# Antibody changes against a KTSC domain-containing protein

The target, a KTSC domain-containing protein from Bacteroidota: MKNLLFILLFPLLSCQGQDCSKLPATFQSYDQAVELVRSSEFKIDETVNTSKSSWIRGAEYYSCDGITGFFILTTDKQDYIYRDMPVEIWDGFKNADSFGSYYNSHIKGKWLMEL

The starting antibody Fv, numbered sequentially along each chain: VH: QVQLQQSGAELVKPGASVKLSCKASGYTFTQSFMYWVKQRPGQGLEWIGEITPAAGKTNFNEKFKSKATLTVDKSSSTAYMQLSSLTSEDSAVYYCTRVGTVDYWGQGTLVTVSA VL: DIQMTQSPASLSVSVGETVTITCRASENVDGSLAWYQQKQGKSPQLLVYAADNLADGVPSRFSGSGSGTQYSLKINSLQSEDFGSYYCQHDEPGSSTFGGGTKLEIK

This is the structural model for those sequences.
């Protein structure tokens, strides 16, 4: 019970995803933001299958409060991260007939994350 | 209201470089992509590339990858495009445009490459 | 890279006629397609976004349609102010392509 067991337990506990309320208010880079968001625990943590899209390779949504959240759009070029996107917009996106058309009509030019 | 104010016309010699500017106002500069577009006299529109102002990340049409360099100055909300090793094929009007569901275009900058 | 083939390259028509301009993508673009009008000496102006949504202030005689690789811009009851050049565009983050354009001339 002495010392060695507690040391091992500390690393195991630190491997859990951080609560989303502990995310920094600003990020140093898009890569850092994507890494931290993907590894954190959120109230809403959803991914959709984008195989029907010709250019969207991934779409993920993470909301801490269930009202707004991070949206991560993956293309062949890179991950793009959006911030403060309303959950209603995500609900529309995941149920859209065309993800590309929905992006261009509701998301494009909005919420792209600032650094 | 959104405004993109481009720098004035340029008359330059072959082999030189030129740096064009696009000053944005009326929106949050870092929340939208900025595109640059070329149009030769009597010809169509060509997409040159984009910059993500928050991150400085660029993507190019392969045709222009070695011709154009895109940068931003976030403190002045200004995007720049430098064109290098100018030839007569580079004589055109160059537009900056803010990408969104409502697009805004600069007035264009005429570049004339003349011996 | 996606190629956009626009046709016709030019069209000579009379006021009051109906015009259809087409744009074919080399790959499925899934409705990520816009149409622009450019009058001589002016910057392009957005007409249609996401294949079939009219931009604010665009007259209802304009309409966009299509899916997959095939898209069209239709102008009903052409007006004299409608002549100029028209361009389709596929746009996605990190990549964009314009069609070759269509010059619409008054006969």
């Amino acid at each position: 019970m002495k010392n060695l067991l507690f040391i091992l337990l500390f690393p195991l506990l630190s491997c859990q995803g951080q609560d989303c309320s502990k995310l920094p208010a600003t990020f140093q880079s898009y890569d850092q933001a994507v890494e931290l968001v993907r590894s954190s625990e959120f109230k809403i943590d959803e991914t959709v299958n984008t195989s029907k899209s010709s250019w969207i390779r991934g779409a993920e949504y993470y909301s801490c409060d269930g009202i707004t959240g991070f949206f991560i759009l993956t293309t062949d070029k890179q991950d793009y991260i959006y911030r403060d996107m309303p959950v209603e917009i995500w609900d529309g996106f995941k149920n859209a007939d065309s993800f590309g058309s929905y992006y261009n009509s509701h998301i494009k030019g909005k919420w792209l994350m600032e650094l | 209201q959104v405004q993109l104010q481009q720098s004035g016309a340029e008359l330059v010699k072959p082999g030189a470089s030129v740096k064009l500017s696009c000053k944005a106002s009326g929106y949050t500069f870092t929340q939208s992509f900025m595109y640059w577009v070329k149009q030769r006299p009597g010809q169509g529109l060509e997409w040159i590339g984009e910059i993500t102002p928050a991150a400085g990340k660029t993507n190019f049409n392969e045709k222009f990858k070695s011709k154009a360099t895109l940068t931003v100055d976030k403190s002045s909300s200004t995007a720049y495009m430098q064109l290098s090793s100018l030839t007569s094929e580079d004589s055109a009007v160059y537009y900056c445009t803010r990408v969104g569901t409502v697009d805004y275009w600069g007035q264009g900058t005429l570049v004339t490459v003349s011996a | 890279d996606i190629q956009m083939t626009q046709s016709p390259a030019s069209l000579s028509v009379s006021v009051g006629e109906t015009v259809t301009i087409t744009c074919r993508a080399s790959e499925n673009v899934d409705g990520s397609l816009a149409w622009y009008q450019q009058k001589q000496g002016k910057s392009p102006q957005l007409l249609v976004y996401a294949a079939d949504n009219l931009a604010d202030g665009v007259p209802s005689r304009f309409s966009g349609s299509g899916s997959g690789t095939q898209y069209s811009l239709k102008i009903n009851s052409l007006q004299s102010e409608d002549f100029g050049s028209y361009y389709c565009q596929h746009d996605e983050p990190g990549s964009s392509t314009f069609g070759g354009g269509t010059k619409l001339e008054i006969k």

Every structure and binding effect described here is predicted, and none has been measured.

## The heavy-chain rim

Problem: Heavy T30 in CDR-H1 rests on target E114, and heavy A55 in CDR-H2 on target Y30. How does a mutant with heavy T30Y and A55W compare with the start?

Solution: It ranks about the same, so the start remains the running best. The tyrosine still meets E114 and the tryptophan also reaches target L112 and L115, suggesting that this rim tolerates bulk without rewarding it.

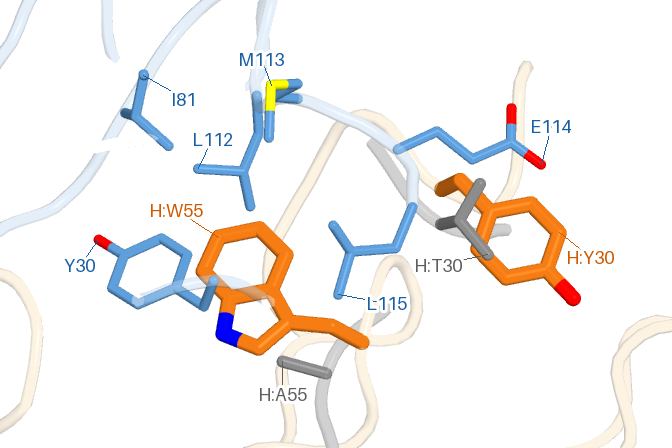
Heavy T30Y and A55W near target Y30, L112, E114 and L115, with old side chains gray, new ones orange and target residues blue. Each close-up shows one of several predicted models, with close polar atoms joined by dashes; a bond that most other predictions lack is treated as absent in the text.

## The light-chain loops and their surroundings

Problem: Light P93 in CDR-L3 lies against target W55, Y80 and Y103. What does light P93D do?

Solution: The mutant ranks worse and is dropped. Aspartate hydrogen-bonds to Y103 and forms a salt bridge with target K108, but burying a charge among aromatic rings probably costs more than these repay.

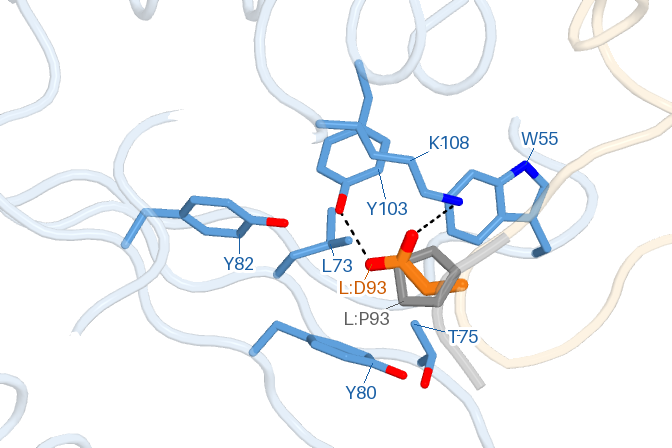
Light P93D among target W55, Y80, Y103 and K108.

Problem: Light V29 in CDR-L1 only grazes target S54 and W55. What follows from light V29L?

Solution: This mutant ranks better and becomes the running best. Leucine also makes little contact, but light D30 now packs against target G100, and the light A50 backbone bonds to target S101. The benefit may be indirect, through loop shape.

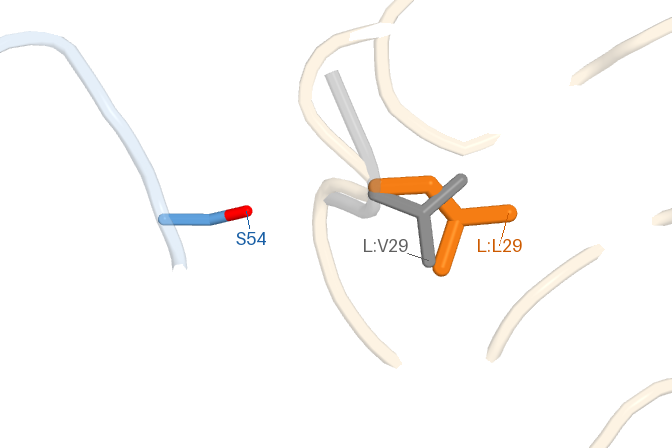
Light V29L beside target S54.

Problem: The backbone of light G94 in CDR-L3 hydrogen-bonds to target Y80. How does light G94E fare?

Solution: It ranks worse and is discarded, although glutamate bonds to target T75 and Y80 and lies against K77. The loop may need glycine's small size or backbone freedom.

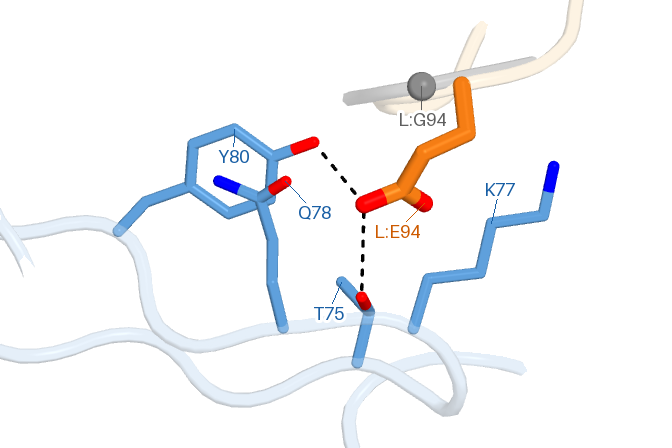
Light G94E with target T75, K77 and Y80.

Problem: What about light G94A, at that same backbone contact with target Y80?

Solution: Alanine also ranks worse and is not kept. It retains the Y80 bond and adds one to target K77, while light A50 loses contact with target S105. Even a methyl group seems to disturb the fit.

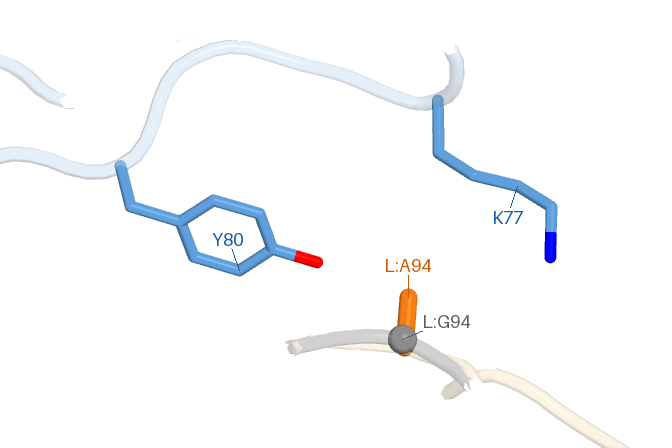
Light G94A with target K77 and Y80.

Problem: Light framework residue Y49 touches target S105, while light P93 meets target W55, Y80 and Y103. What do light Y49P and P93I do together?

Solution: The ranking hardly moves, and the running best stands. Proline loses the S105 contact, while isoleucine keeps the aromatic partners. Nonpolar character may matter more at light 93 than proline's ring.

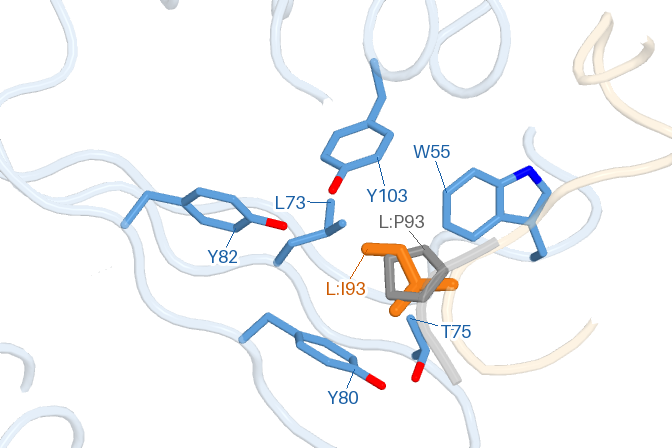
Light P93I against target W55, Y80 and Y103.

Problem: Heavy Q31 in CDR-H1 skims the target around L112, and light L29 skims target S54 and W55. What comes of heavy Q31S with light L29M?

Solution: The mutant ranks level with the running best and is set aside. Both new residues remain on the fringe of the interface, which probably explains the tolerance.

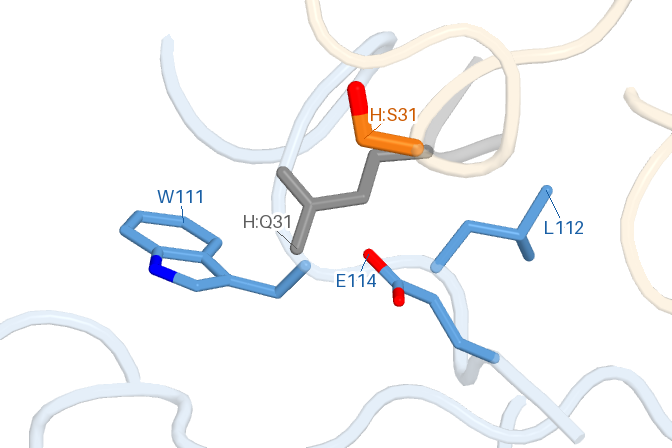
Heavy Q31S near target W111, L112 and E114.

Problem: Light D30 in CDR-L1 hydrogen-bonds to target S53, S98 and the backbone of G100 and S101. Heavy A54 in CDR-H2 brushes target Y30 and the C-terminal tail. How does heavy A54L with light D30N rank?

Solution: It ranks far worse and is dropped. Leucine packs against target M113, E114 and L115. Asparagine bonds to target S54 but keeps only the backbone link to S98 from the old network. That loss is the likelier cause, though the changes are not separated.

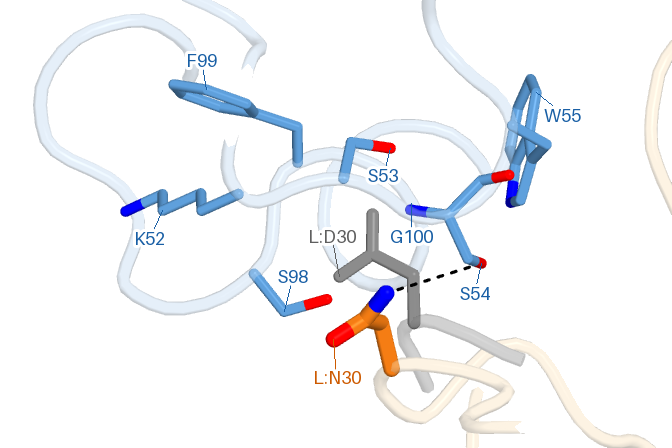
Light D30N near target S53, S54, S98 and G100.

Problem: What happens with light D30F alone, at that network around target S53, S98 and G100?

Solution: Again the mutant ranks far worse and is discarded. The ring lies along target K52, S53 and S54, but cannot accept hydrogen bonds as aspartate does. Packing appears to be a poor substitute here.

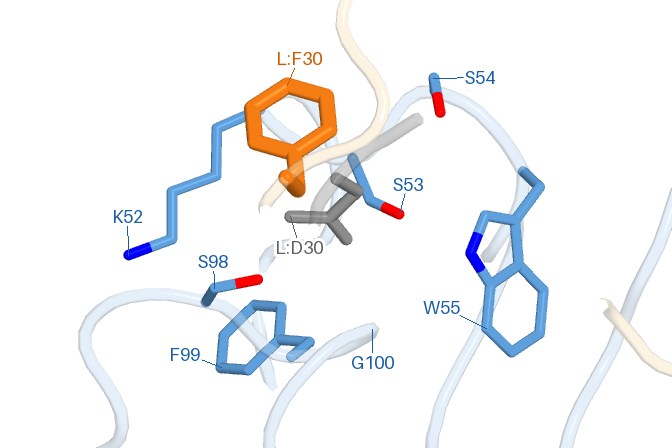
Light D30F near target K52, S53, S54 and S98.

## Across the heavy and light contact surfaces

Problem: Heavy G100 in CDR-H3 sits loosely by target K108 and G109, and light G31 in CDR-L1 by target S98 and S101. What is the effect of heavy G100L with light G31T?

Solution: The pair ranks far worse and is not kept. Leucine meets G109 and threonine bonds to S98, but heavy T101 loses its backbone bond to K108. Either glycine may be needed for its loop's shape.

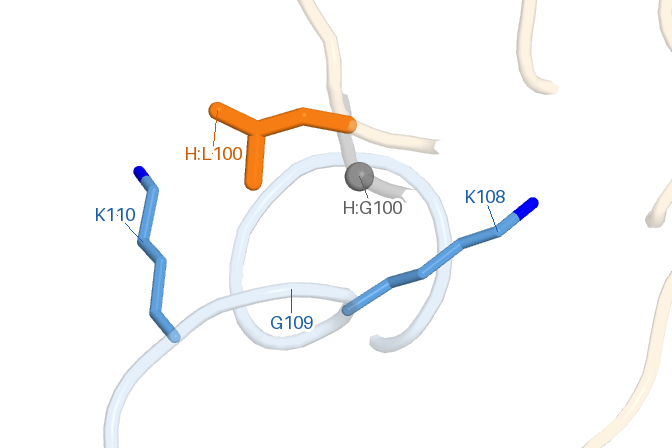
Heavy G100L beside target K108, G109 and K110.

Problem: Heavy T30 bonds to target E114, and light S32 in CDR-L1 to target W55, N104 and the G100 backbone. How do heavy T30H and light S32V fare?

Solution: They rank worse, leaving the running best in place. Histidine keeps the E114 bond, whereas valine only packs against W55 and G100. A wholly nonpolar residue may suit this polar spot poorly, though histidine could share the blame.

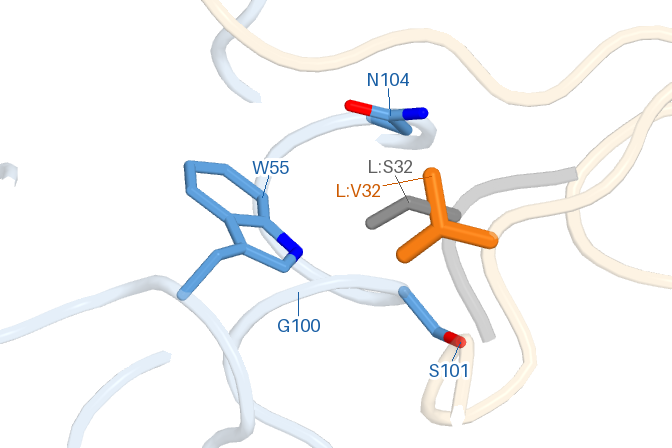
Light S32V with target W55, G100 and N104.

Problem: Heavy K57 in CDR-H2 bonds to target Q78, and light E92 in CDR-L3 leans on target W55. Where does heavy K57L with light E92S rank?

Solution: It ranks better, and both changes enter the running best. Leucine packs against target Y30, serine keeps the W55 contact, and heavy A54 gains a backbone bond to target L115. Removing charge near aromatic rings may help at either site.

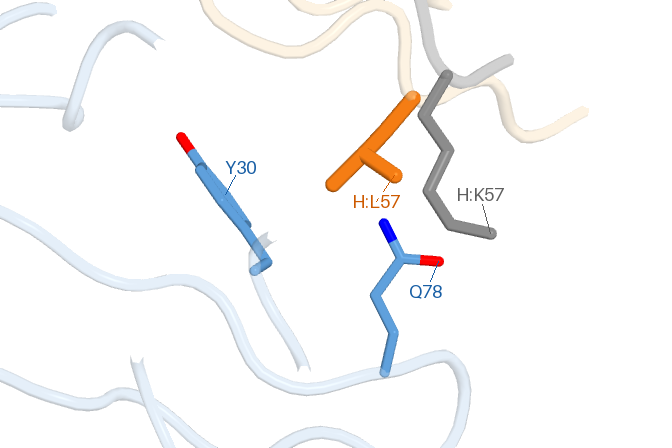
Heavy K57L near target Y30 and Q78.

Problem: Heavy A55 touches target Y30 and L115, while light S32 bonds to target W55, G100 and N104. What do heavy A55I and light S32T bring?

Solution: The mutant ranks about the same and is not adopted. Isoleucine keeps alanine's partners, and threonine packs where serine hydrogen-bonded. Those bonds therefore look dispensable, although threonine's hydroxyl may suit the site better than valine's methyl.

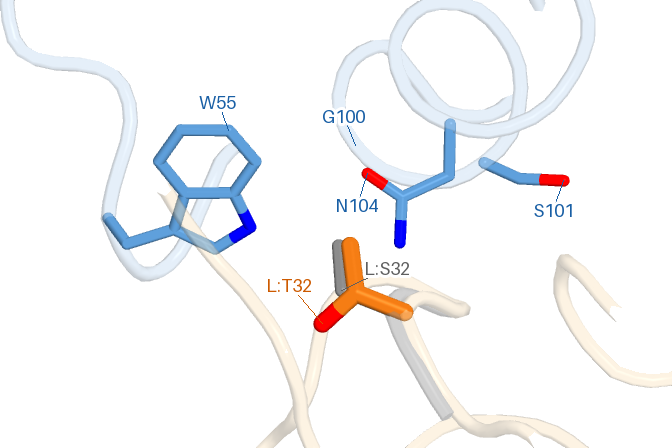
Light S32T with target W55, G100 and N104.

Problem: Heavy L57 touches target Y30, and light D91 in CDR-L3 forms a salt bridge with target K108. How does heavy L57F with light D91Y compare?

Solution: The pair ranks better and becomes the running best. Phenylalanine spans target Y30, Q78 and Y80. Tyrosine lies against K108, which gains a salt bridge with heavy D103 and a bond to the heavy G100 backbone. Broader packing and the new partners for K108 may both contribute.

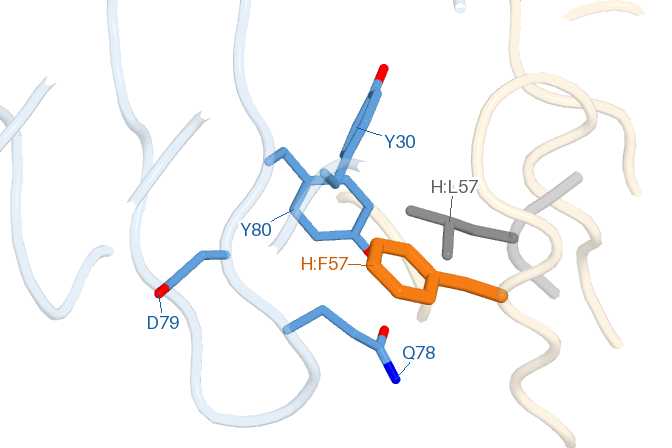
Heavy L57F near target Y30, Q78 and Y80.

Problem: Heavy F57 covers target Y30, Q78 and Y80, and light D30 bonds around target S53, S98 and G100. What results from heavy F57L with light D30S?

Solution: This mutant ranks far worse and is dropped. The antibody is modelled in another orientation, with leucine making no lasting contact and serine just reaching target P24 and A25. Losing the aspartate's network probably contributes, as with the other replacements at light 30.

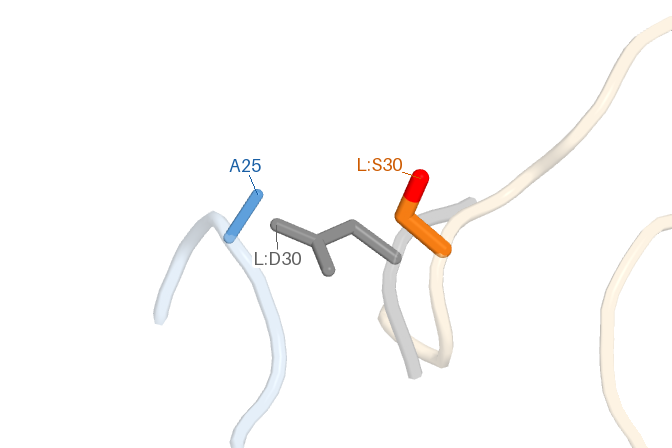
Light D30S near target A25, with the old binder laid onto the new pose.

Problem: Light G94 now only brushes target K77 and Y80, which heavy F57 also meets. How does heavy F57L with light G94E rank?

Solution: It ranks far worse and is discarded. Glutamate again bonds to target T75 and Y80, while leucine reaches only target Y30. The drop exceeds that of G94E alone in an earlier background, hinting that the ring at heavy 57 matters.

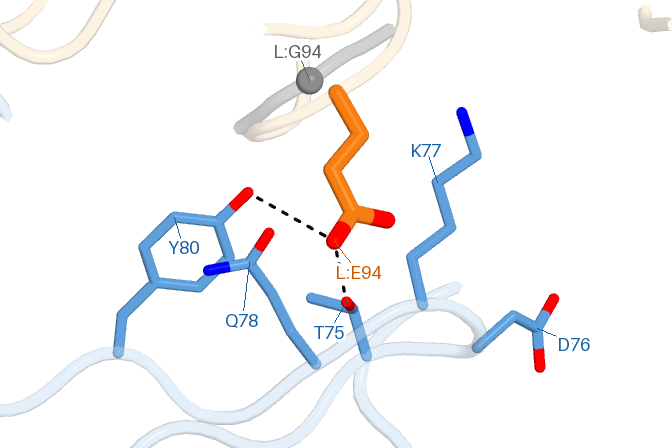
Light G94E with target T75, K77 and Y80.

Problem: Heavy F33 in CDR-H1 packs against target Y80 and L112, and light A50 in CDR-L2 against target S101, N104 and S105. What about heavy F33A with light A50Q?

Solution: The mutant ranks worse and is not kept. Glutamine bonds to S101 and S105, but alanine falls short of the target, and heavy G100 and T101 lose their bonds to target K108. The missing ring is a plausible cause.

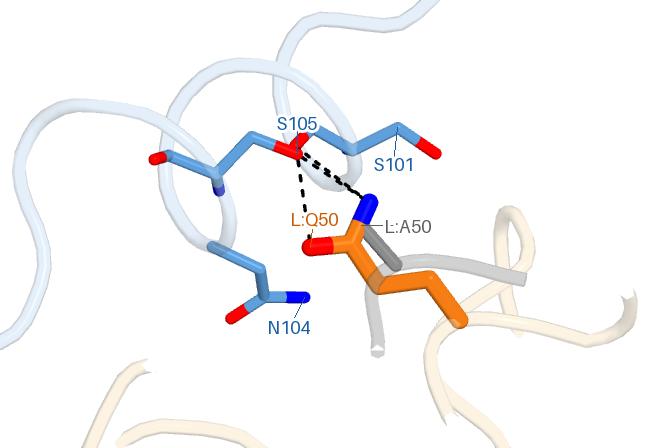
Light A50Q against target S101, N104 and S105.

Problem: Light N28 in CDR-L1 rests on target S54 and bonds to it through the backbone. What if light N28Y accompanies heavy F33A, at the contact with target Y80 and L112?

Solution: This pair also ranks worse, so the running best stands. Tyrosine preserves the S54 contacts, while alanine again loses Y80 and L112. The shared F33A is the likely cause, though it is never tested alone.

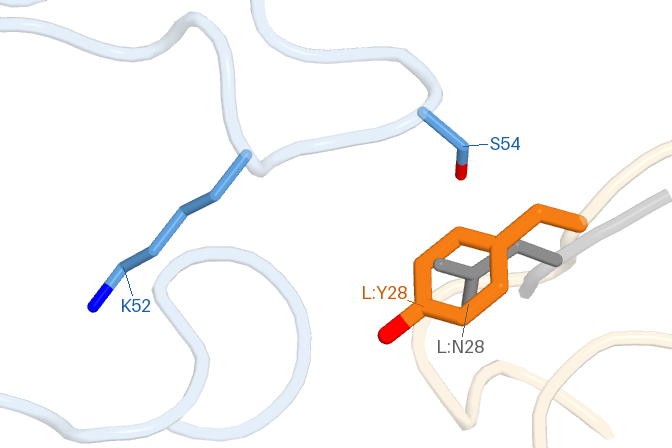
Light N28Y near target K52 and S54.

## The whole interface

The best design carries heavy K57F and light V29L, D91Y and E92S. It ranks far better than the start, with a confidently predicted interface.

Its sequence: VH: QVQLQQSGAELVKPGASVKLSCKASGYTFTQSFMYWVKQRPGQGLEWIGEITPAAGFTNFNEKFKSKATLTVDKSSSTAYMQLSSLTSEDSAVYYCTRVGTVDYWGQGTLVTVSA VL: DIQMTQSPASLSVSVGETVTITCRASENLDGSLAWYQQKQGKSPQLLVYAADNLADGVPSRFSGSGSGTQYSLKINSLQSEDFGSYYCQHYSPGSSTFGGGTKLEIK

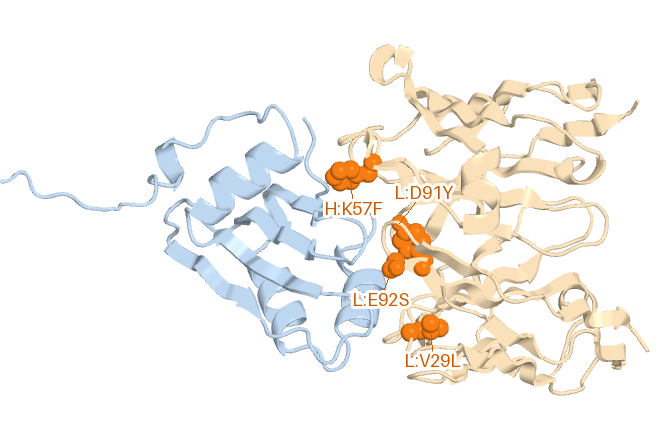
The final complex, with the target pale blue, the binder pale orange and side chains that differ from the start as orange spheres.

The predictions favor aspartate at light 30, bonded to target S53, S98 and G100, and aromatic rings at heavy 33 and 57, covering target Y30, Y80 and L112. They favor a nonpolar residue at light 93 among target W55, Y80 and Y103, leucine or methionine at light 29, and serine or threonine at light 32. Serine at light 92 and tyrosine at light 91 arrive only in paired changes, with the tyrosine packing against target K108 while CDR-H3 supplies its polar partners.

The predictions argue against replacing light D30, burying charge at light 93, shrinking heavy F33, adding a side chain at light 94, or replacing the glycines at heavy 100 and light 31 together. Extra bulk at heavy 30 and 55 brings no predicted gain, and new hydrogen bonds do not by themselves improve a design's rank.